An isoleucine on one helix of a helix-turn-helix domain protein from Mycobacteroides abscessus sat at the heart of this binding site. Three light-chain side chains of the starting antibody Fv gathered around it, while the heavy chain hydrogen-bonded to its backbone.

The target: MSAEQLNELVAAYESGISSNQLVIGYGIAKGTVLKLLRANNVTMRGQGLNAATAKQAAALYRNGKSLAAAGAMFDVDPTTVRSALIKHLKRHGIQGVSCST

The starting Fv: VH: QVQLPESGPRLVKPSETLSLTCSVSGESISTKFRLWTWIRQHPGKGLEWIGNIPRTGAAAYSPSLKTRLTISIDTSKNQFYLRLNSATAADTAVYYCARRELIPYGQISENKDVDVWGQGTTVTVSS VL: DIVMTQSPLSLPVTPGEPASISCRSSQSLLQSNGYSDLDWYLQKPGQSPQLLIYLASLRSSGVPDRFSGSGSGTYFTLKISRVEAEDVGVYYCMQFLYFPPTFGQGTKVEIK

Backbone model:
Amino acid sequence: MSAEQLNELVAAYESGISSNQLVIGYGIAKGTVLKLLRANNVTMRGQGLNAATAKQAAALYRNGKSLAAAGAMFDVDPTTVRSALIKHLKRHGIQGVSCST
Amino acid sequence: QVQLPESGPRLVKPSETLSLTCSVSGESISTKFRLWTWIRQHPGKGLEWIGNIPRTGAAAYSPSLKTRLTISIDTSKNQFYLRLNSATAADTAVYYCARRELIPYGQISENKDVDVWGQGTTVTVSS
Amino acid sequence: DIVMTQSPLSLPVTPGEPASISCRSSQSLLQSNGYSDLDWYLQKPGQSPQLLIYLASLRSSGVPDRFSGSGSGTYFTLKISRVEAEDVGVYYCMQFLYFPPTFGQGTKVEIK
């Protein structure tokens, strides 16, 4: 990828264009888009993970996906995934496993 | 105001390359957040996305065609192109060029001119 | 690939009456920003497709307000409040969220 292509990708994402649309627009895999954005210190715009998507992210992680790979599924940073997993485990443990979580 | 006439040979022999040009007028092809797009429609059938290219030249291709397909852009001529190698009768279709806008989140609003389509050109692949 | 399924595939209409077309996607088109990336096109006889609705509910420039789109996630509806003779043609839904972009099979609207 040329420097011009990379700059355009970053500018498009920072303007609010979704990472999914960048896959379509620039013909590159979702994981590659997210790697390039992270390498350029771009803050991911994902609204974070709610309880349902945190559960899905936890399942991906337990099944051997990296935090980065799980984050790609929901357009969030690996640090957002880690934070959500920690909250999910605390909430599950705090509520006791007897809650129908 | 934006117009996207397609041009190129209407008859292509099997095994030859299908080549089309989309000439963009009323807008610079170097405009940000535009995807210069090829779409085709087989006789009596629906629409099929072929691929698109942004101003930087990083084209995206339909998985079903990508081994035979090249899309390119020439910003100095305000044109973008379709090349489909090893043509067969199955490539007979009306070919459209189109411009799609990628809308930045803060600019989402009604009454935008998001898509503009050319008039289409019929390409027949036959002996 | 995301499958876009339209219903009905053929829709005979009487001018002056309402009409409705549905589109279902095999995956949710809802983005984190709250919009669903679903477009509606009309292809009039002998013409190229024209965009009617984008992001499920926003009318494109110049589209009459008798056309409206609704829905979110996996189920979407295009409505024409009062059909006119010029509204005949084939209507397509399209998604541009997941690679590759895909169209519905079309709904042919024609006068009874």
């Amino acid at each position: 990828m040329s420097a011009e292509q990379l700059n355009e990708l970053v500018a498009a994402y920072e303007s609010g264009i979704s990472s999914n649309q960048l896959v379509i627009g620039y013909g590159i895999a979702k994981g590659t888009v997210l790697k390039l954005l992270r390498a350029n210190n771009v803050t991911m715009r994902g609204q974070g993970l709610n309880a349902a998507t945190a559960k899905q992210a936890a399942a991906l992680y337990r099944n051997g996906k990296s935090l980065a790979a799980a984050g790609a599924m929901f357009d969030v940073d690996p640090t957002t995934v880690r934070s959500a997993l920690i909250k999910h485990l605390k909430r599950h443990g705090i509520q006791g496993v007897s809650c129908s979580t | 105001q934006v117009q996207l006439p397609e041009s190129g040979p209407r008859l292509v022999k099997p095994s030859e390359t299908l080549s089309l040009t989309c000439s963009v007028s009323g807008e610079s092809i170097s405009t940000k957040f535009r995807l210069w797009t090829w779409i085709r429609q087989h006789p009596g059938k629906g629409l099929e996305w072929i691929g698109n290219i942004p101003r930087t030249g990083a084209a995206a291709y339909s998985p079903s065609l990508k081994t035979r397909l090249t899309i390119s852009i020439d910003t100095s001529k305000n044109q973008f192109y379709l090349r489909l190698n090893s043509a067969t009768a199955a490539d007979t279709a009306v070919y459209y060029c189109a411009r799609r806008e990628l809308i930045p989140y803060g600019q989402i609003s009604e009454n935008k001119d998001v898509d503009v389509w050319g008039q289409g050109t019929t390409v027949t692949v036959s002996s | 690939d995301i499958v876009m399924t339209q219903s009905p595939l053929s829709l005979p209409v009487t001018p002056g009456e309402p009409a409705s077309i549905s589109c279902r996607s095999s995956q949710s088109l809802l983005q984190s920003n709250g919009y669903s990336d679903l477009d509606w096109y009309l292809q009039k006889p002998g013409q190229s497709p024209q965009l009617l609705i984008y992001l499920a509910s926003l009318r494109s420039s110049g589209v009459p307000d008798r056309f409206s789109g609704s829905g979110s996630g996996t189920y979407f509806t295009l409505k024409i409040s009062r059909v006119e003779a010029e509204d005949v043609g084939v209507y397509y839904c399209m998604q541009f969220l997941y690679f590759p972009p895909t169209f519905g099979q079309g709904t042919k609207v024609e006068i009874k």

Numbering runs sequentially along each chain, with no antibody scheme applied. That isoleucine is target I24. Nearby, heavy CDR-H2 faced target Q5, E8 and Y26, while CDR-H3 lay along target S15, G16, I17 and Q21.

All structures and binding effects here were computed, and none was measured in a laboratory. Each variant was built on, and compared with, the best design up to that point, called the template.

## Heavy 33 and 54

Heavy F33→Y/heavy P54→E was expected to reduce affinity sharply. In the template, heavy F33 rested against target A12, S15 and I17, and heavy P54 against target Y26. The variant could not be placed reliably, so its contacts were unknown. Both substitutions brought polar groups to largely nonpolar contacts, and either might have been costly.

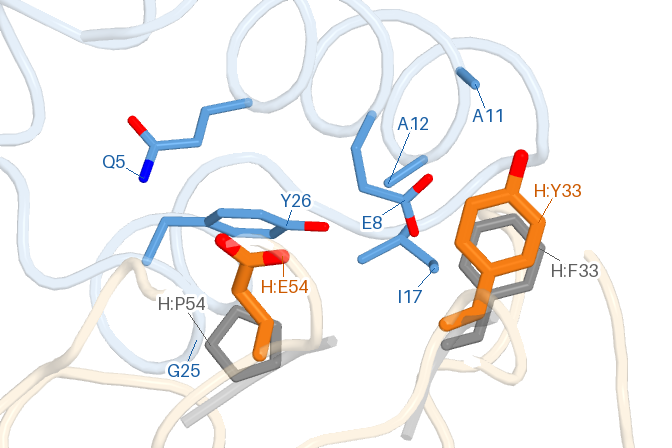
Heavy F33→Y/heavy P54→E overlaid on the earlier pose near target A12, I17 and Y26, with old side chains gray, new ones orange and target residues blue. Each close-up shows one of several predicted models, with close polar atoms joined by dashes; only those that persist from model to model count as bonds in the text.

## An acid in CDR-L1

Light S32→D left predicted affinity about the same. The serine had only grazed target Q47, and the aspartate sat near the like charge of target D75. Heavy A58 also lost contact with target Y26. Any repulsion seemed to matter little at this edge of the site, and the template was kept.

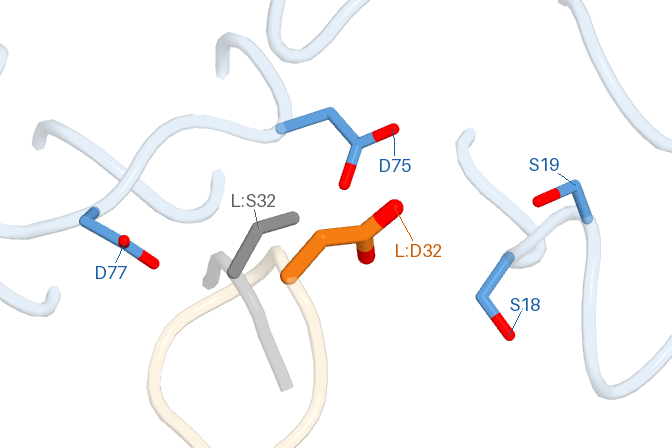
Light S32→D near target S18, S19 and D75, with the old binder overlaid on the new pose.

## Two positions in CDR-L3

No real change in affinity was expected from light L97→V/light P101→I. The shorter valine only brushed target N20, where leucine had made firm contact, and isoleucine took over the proline's place against target I24. Heavy L102 slipped off target Q21. One nonpolar pair apparently served about as well as the other, and neither substitution was retained.

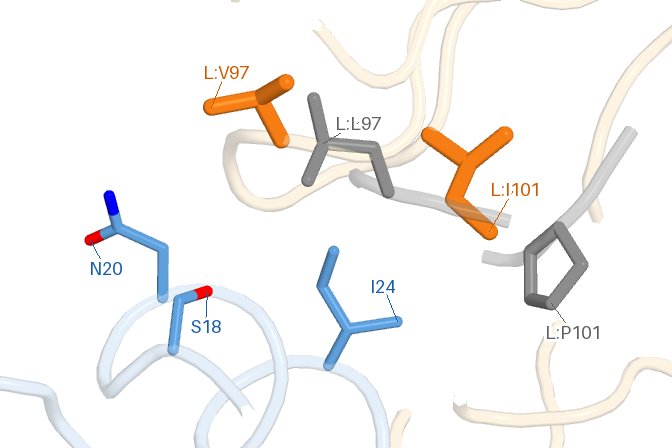
Light L97→V/light P101→I beside target N20 and I24.

## Replacing two tyrosines

Heavy Y105→R/light Y98→H was expected to enhance affinity, and it became the template. The arginine, in CDR-H3, kept the tyrosine's backbone hydrogen bond to target S15 and its contact with G16, although it brought a positive charge near target R45. The histidine touched target N20 more lightly than tyrosine had. These contacts did not explain the gain, and neither substitution could be credited alone.

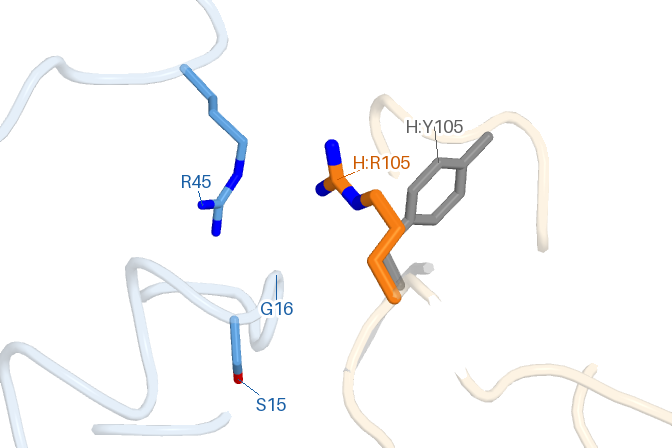
Heavy Y105→R with target S15, G16 and R45.

## Heavy 56 and light 98

A large loss of affinity was predicted for heavy T56→N/light H98→Y. Asparagine preserved the threonine's backbone hydrogen bond to target Q5, but traded contact with target E8 for Y26. The restored tyrosine settled back against target N20. The cost may have come from losing threonine's branched shape beside E8, from undoing the histidine, or from both.

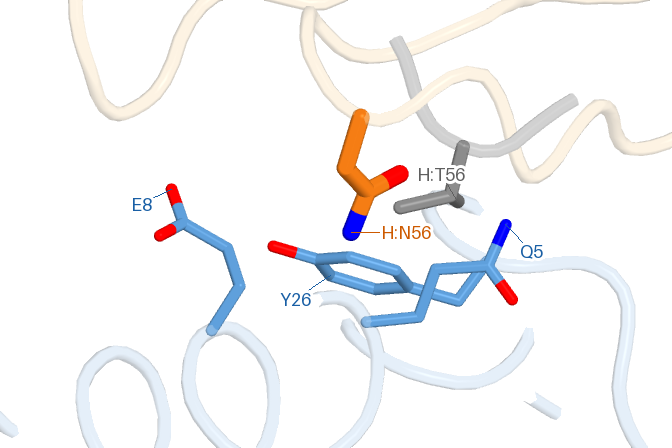
Heavy T56→N among target Q5, E8 and Y26.

## Heavy 56 and 60

Heavy T56→N/heavy A60→L was also expected to reduce affinity greatly, and it gave no trustworthy model of the complex. Heavy A60 had been just within reach of target V23, I24 and G27, where a leucine might have been crowded. Two poor results now shared the asparagine, which cast suspicion on it without isolating it.

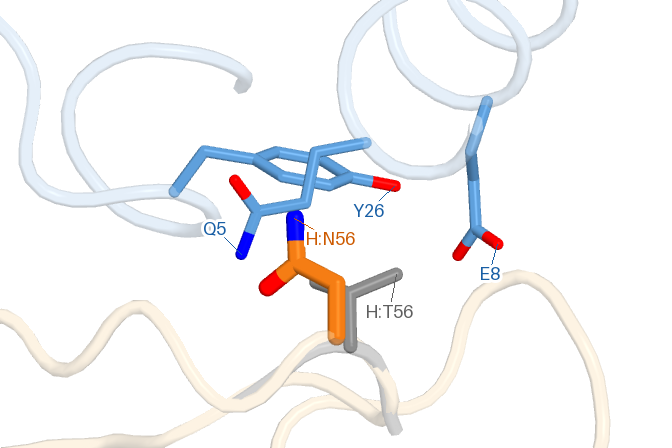
Heavy T56→N overlaid on the earlier pose, near target Q5, E8 and Y26.

## Heavy 104 and light 97

With heavy P104→Q/light L97→S, affinity was expected to rise, and both were carried into the new template. Proline had simply leaned on target S15, whereas glutamine hydrogen-bonded to that residue's backbone and touched target I17. The small serine largely withdrew from target N20.

The neighbors shifted too. Heavy I103 gained a backbone hydrogen bond to target Q21, heavy R105 moved its backbone bond from target S15 to G16, and heavy F33 reached target A11, while light D37 lost its bond to Q21. Removing the rigid proline may have let CDR-H3 fit more closely, though the serine's share was unknown.

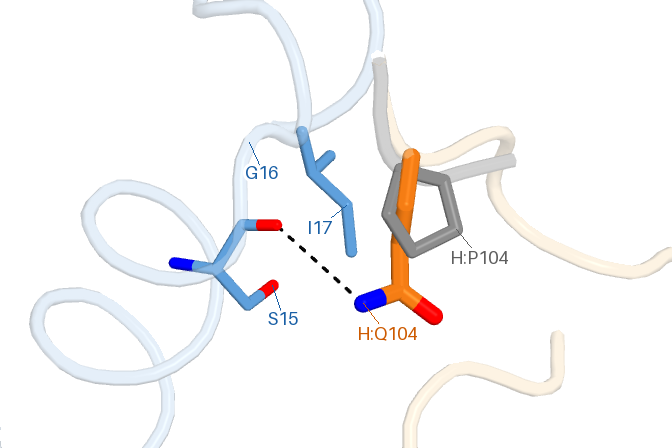
Heavy P104→Q with target S15, G16 and I17, the old binder overlaid on the new pose.

## Replacing two arginines

Heavy R55→Y/heavy R105→G was expected to weaken binding severely. Tyrosine touched target E4 and E8 and hydrogen-bonded to E4, but could not reproduce the arginine's salt bridge with E8. Glycine gave up the contacts with target G16 and made a backbone bond to S15 instead, while heavy Q104 lost its own bond to S15. Either end of the interface could have accounted for the drop.

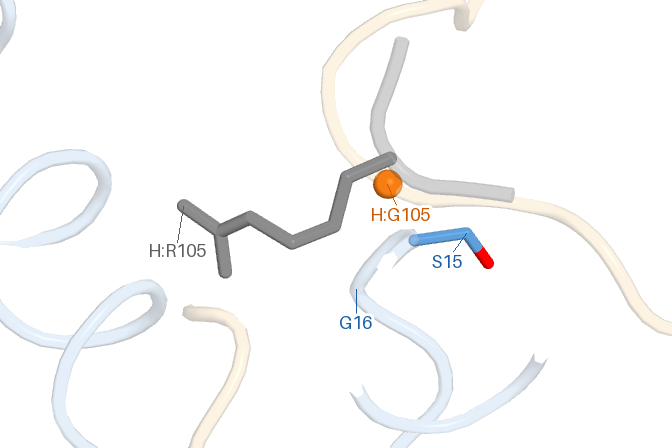
Heavy R105→G beside target S15 and G16, the old binder overlaid on the new pose.

## Two positions in CDR-H3

For heavy L102→T/heavy R105→H, the prediction was a steep fall in affinity. The binding pose was too uncertain to read. Heavy L102 had covered target I17 and Q21, a job that the smaller, more polar threonine might do poorly. Histidine also lacked the reach of the arginine that had lain along target G16.

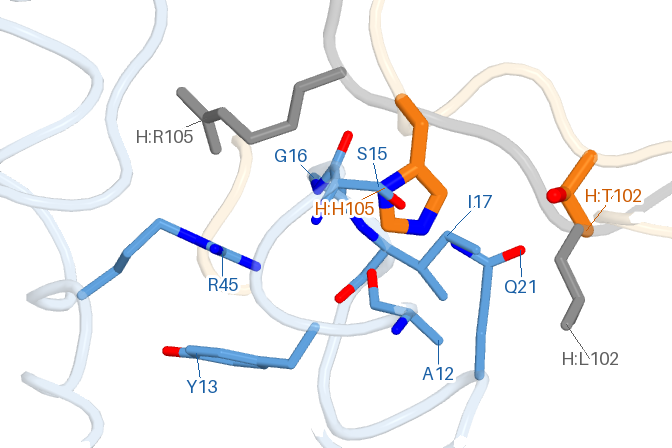
Heavy L102→T/heavy R105→H overlaid on the earlier pose, near target G16, I17, Q21 and R45.

## Glycine alone at heavy 105

By itself, heavy R105→G was expected to reduce affinity greatly. Glycine scarcely met target G16, and the backbone bond there disappeared. So did the hydrogen bonds from heavy I103 to target Q21 and heavy Q104 to target S15, along with heavy F33's contact with target A11. Glycine's flexibility may have loosened the whole loop. Even with target R45 nearby, the arginine was worth keeping.

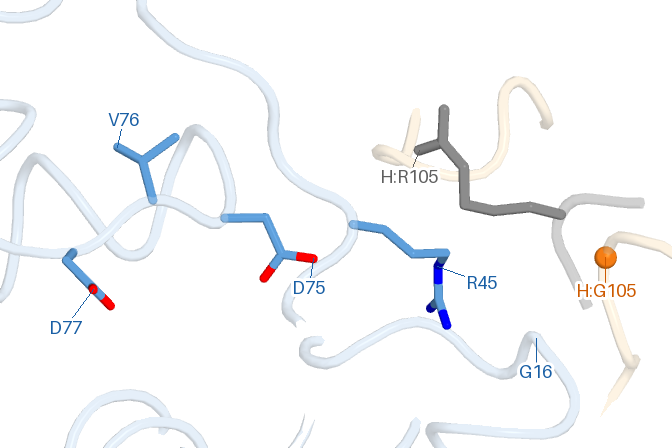
Heavy R105→G with target G16, R45 and D75.

## Heavy 55 and light 97

Much weaker binding was predicted for heavy R55→F/light S97→V, which had no dependable pose. Phenylalanine could not form the salt bridge with target E8. The serine had made only glancing contact with target N20 and I24, and valine there had been tolerated in an earlier pair, so the missing arginine was the likelier cause.

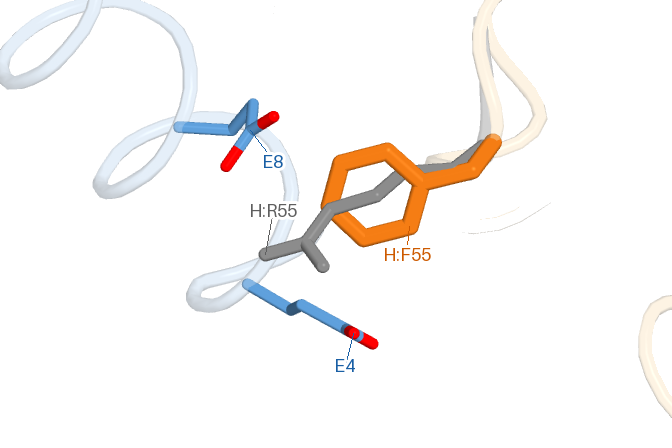
Heavy R55→F overlaid on the earlier pose, near target E4 and E8.

## Heavy 52 and 55

Heavy N52→S/heavy R55→K was expected to cost a great deal of affinity. Again the complex could not be modelled with confidence. Serine may have been too short to keep the asparagine's hydrogen bond to the target I24 backbone, and lysine may have paired less well with target E8. Keeping a positive charge at heavy 55 was not sufficient in this combination.

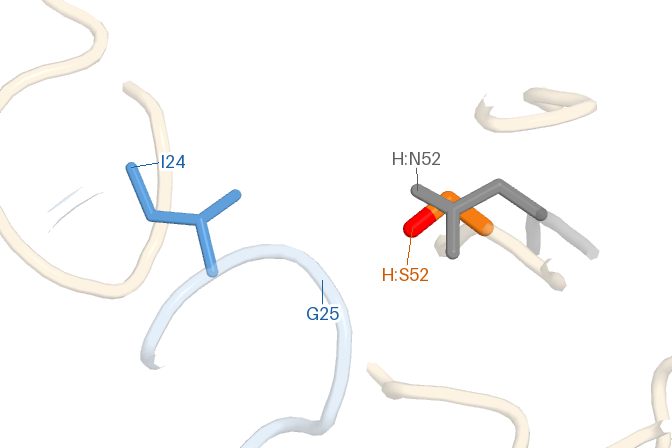
Heavy N52→S beside target I24 and G25.

## Heavy 33 and light 32

Expected affinity held roughly steady with heavy F33→Y/light S32→I, so the template stayed. Tyrosine kept the ring's contacts with target A12, S15 and I17, losing only A11. Isoleucine rested against target G46, which serine had merely skimmed. Tyrosine's acceptability here pointed to heavy P54→E as the problem in the first variant, although the template had since changed.

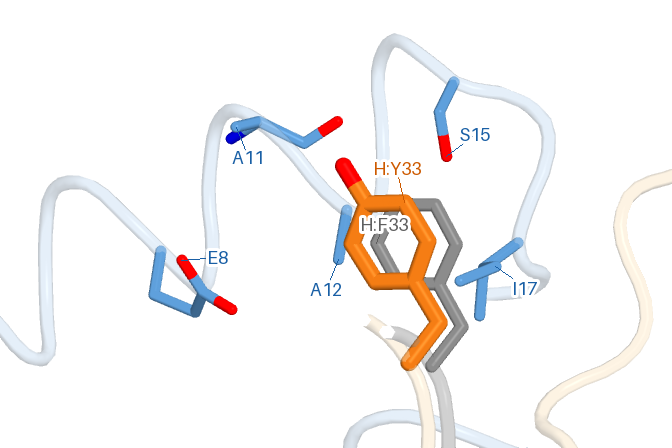
Heavy F33→Y against target A11, A12, S15 and I17.

## An amide at light 97

Light S97→N was expected to leave affinity essentially unchanged and was not adopted. Where serine had hardly touched target N20, asparagine made two hydrogen bonds to it, one involving backbone. Heavy R105 added bonds to target E14 and S15. However, heavy L102 and I103 lost their hold on target Q21, and heavy F33 left S15. The gains and losses plausibly cancelled.

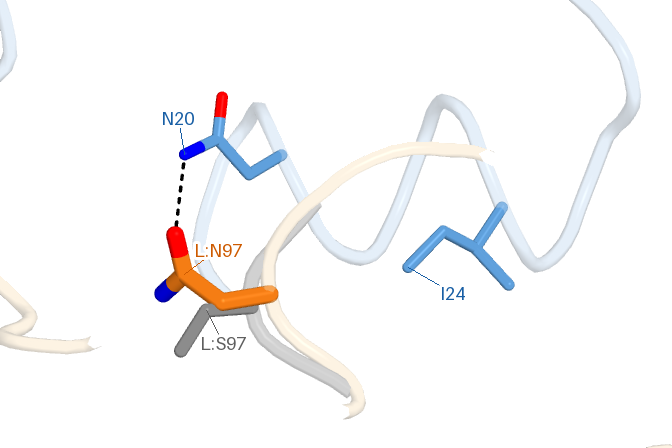
Light S97→N near target N20 and I24, the old binder overlaid on the new pose.

## Resizing two phenylalanines

Heavy F33→W/light F96→L made little difference to predicted affinity. Tryptophan kept all the phenylalanine's contacts and extended to target E8, while leucine pulled back from target I24. Heavy A60 also reached target Y26, and light F99 reached target G27. A gain from the larger ring may have offset looser packing around I24, or both may have been neutral. The template was retained.

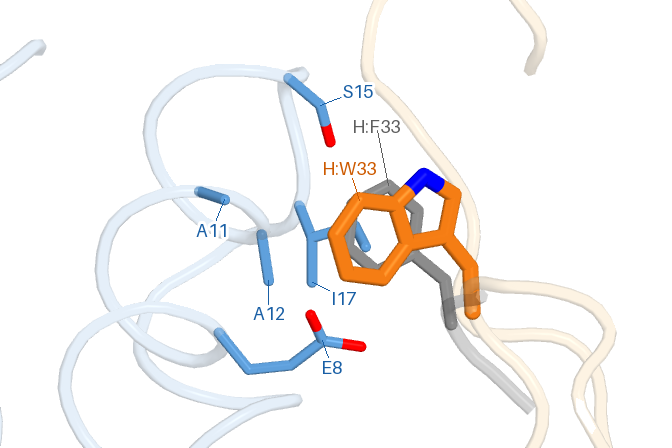
Heavy F33→W over target E8, A11, A12, S15 and I17, the old binder overlaid on the new pose.

## Threonine at heavy 105

Heavy R105→T was expected to reduce affinity, though less severely than glycine had. Threonine preserved the backbone bond to target G16 but no longer nestled against that residue. New contacts from light F96 to target Q21 and light S97 to target N20 did not compensate. This suggested that both the backbone bond and a long side chain contributed at this position.

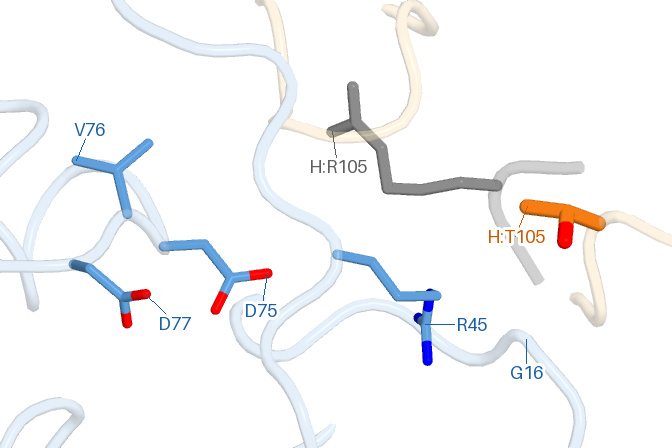
Heavy R105→T with target G16, R45 and D75.

## Valine and proline in CDR-H2

Lower affinity was expected from heavy T56→V/heavy A60→P. Valine, threonine's nonpolar lookalike, touched target E4 and E8 but lost both the contact and the backbone bond with target Q5. Proline pressed more closely than alanine against target G25, Y26 and G27. Heavy R55 gained a salt bridge to E4, yet heavy Q104 lost its bond to target S15 and heavy R105 shifted its bond from G16 to S15. Closer local packing may have displaced the rest of the interface.

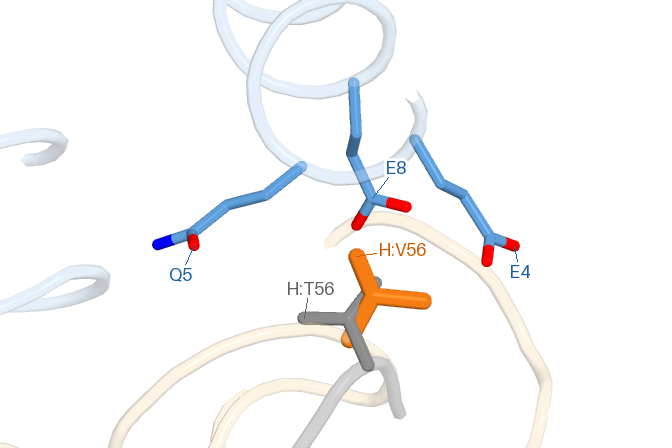
Heavy T56→V near target E4, Q5 and E8, the old binder overlaid on the new pose.

## Leucine at heavy 54

Heavy P54→L was expected to enhance affinity, and it became the template. Like the proline, leucine lay against target Y26. Heavy T56 shifted its side-chain contact from target Q5 to E4, light F99 reached target G27, and heavy F33 lost target A11. A larger, more adaptable nonpolar side chain probably suited the tyrosine ring, a reading consistent with the poor result of the variant carrying glutamate here.

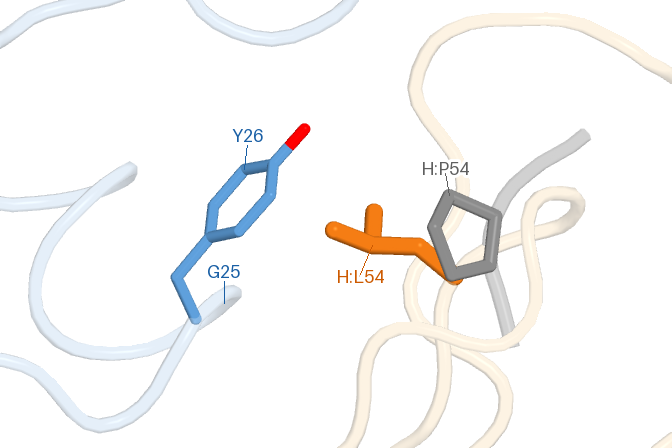
Heavy P54→L beside target G25 and Y26.

## What the predictions favor

The best design overall carried heavy P54→L/heavy P104→Q/heavy Y105→R/light L97→S/light Y98→H. It was expected to bind far more strongly than the starting Fv, and its interface was modelled with confidence.

The final sequence: VH: QVQLPESGPRLVKPSETLSLTCSVSGESISTKFRLWTWIRQHPGKGLEWIGNILRTGAAAYSPSLKTRLTISIDTSKNQFYLRLNSATAADTAVYYCARRELIQRGQISENKDVDVWGQGTTVTVSS VL: DIVMTQSPLSLPVTPGEPASISCRSSQSLLQSNGYSDLDWYLQKPGQSPQLLIYLASLRSSGVPDRFSGSGSGTYFTLKISRVEAEDVGVYYCMQFSHFPPTFGQGTKVEIK

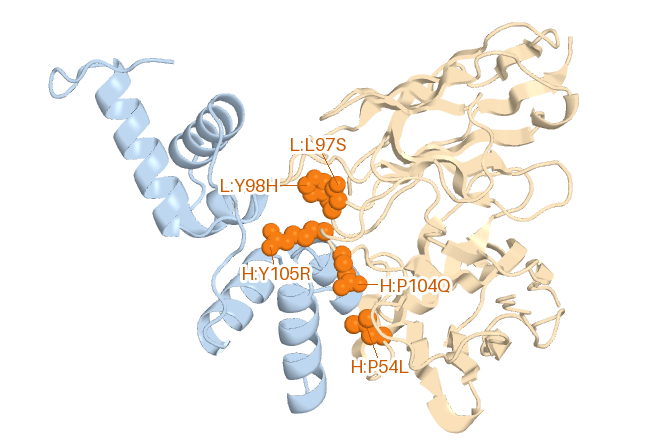
The final complex, with the target pale blue, the binder pale orange and side chains that differ from the start shown as orange spheres.

The predictions favored nonpolar cover for the target's hydrophobic residues: leucine at heavy 54 against Y26, an aromatic ring at heavy 33 over A12 and I17, leucine at heavy 102 against I17, and light F96, F99 and P101 around I24. Phenylalanine, tyrosine and tryptophan all appeared workable at heavy 33.

In CDR-H2, they favored arginine at heavy 55 for the salt bridge with target E8, threonine at heavy 56 beside target Q5, and asparagine at heavy 52 for the backbone of target I24 and G25. Every variant that changed one of these fared worse, though always with a second substitution present. In CDR-H3, they favored hydrogen bonds to target S15, G16 and Q21, with glutamine at heavy 104 and arginine at heavy 105.

The clearest thing to avoid was a short or absent side chain at heavy 105. An acid at heavy 54 and a larger residue at heavy 60 were also suspect, on evidence from paired substitutions. Light 32 and 97 accepted varied chemistry, and extra contacts there brought no predicted gain.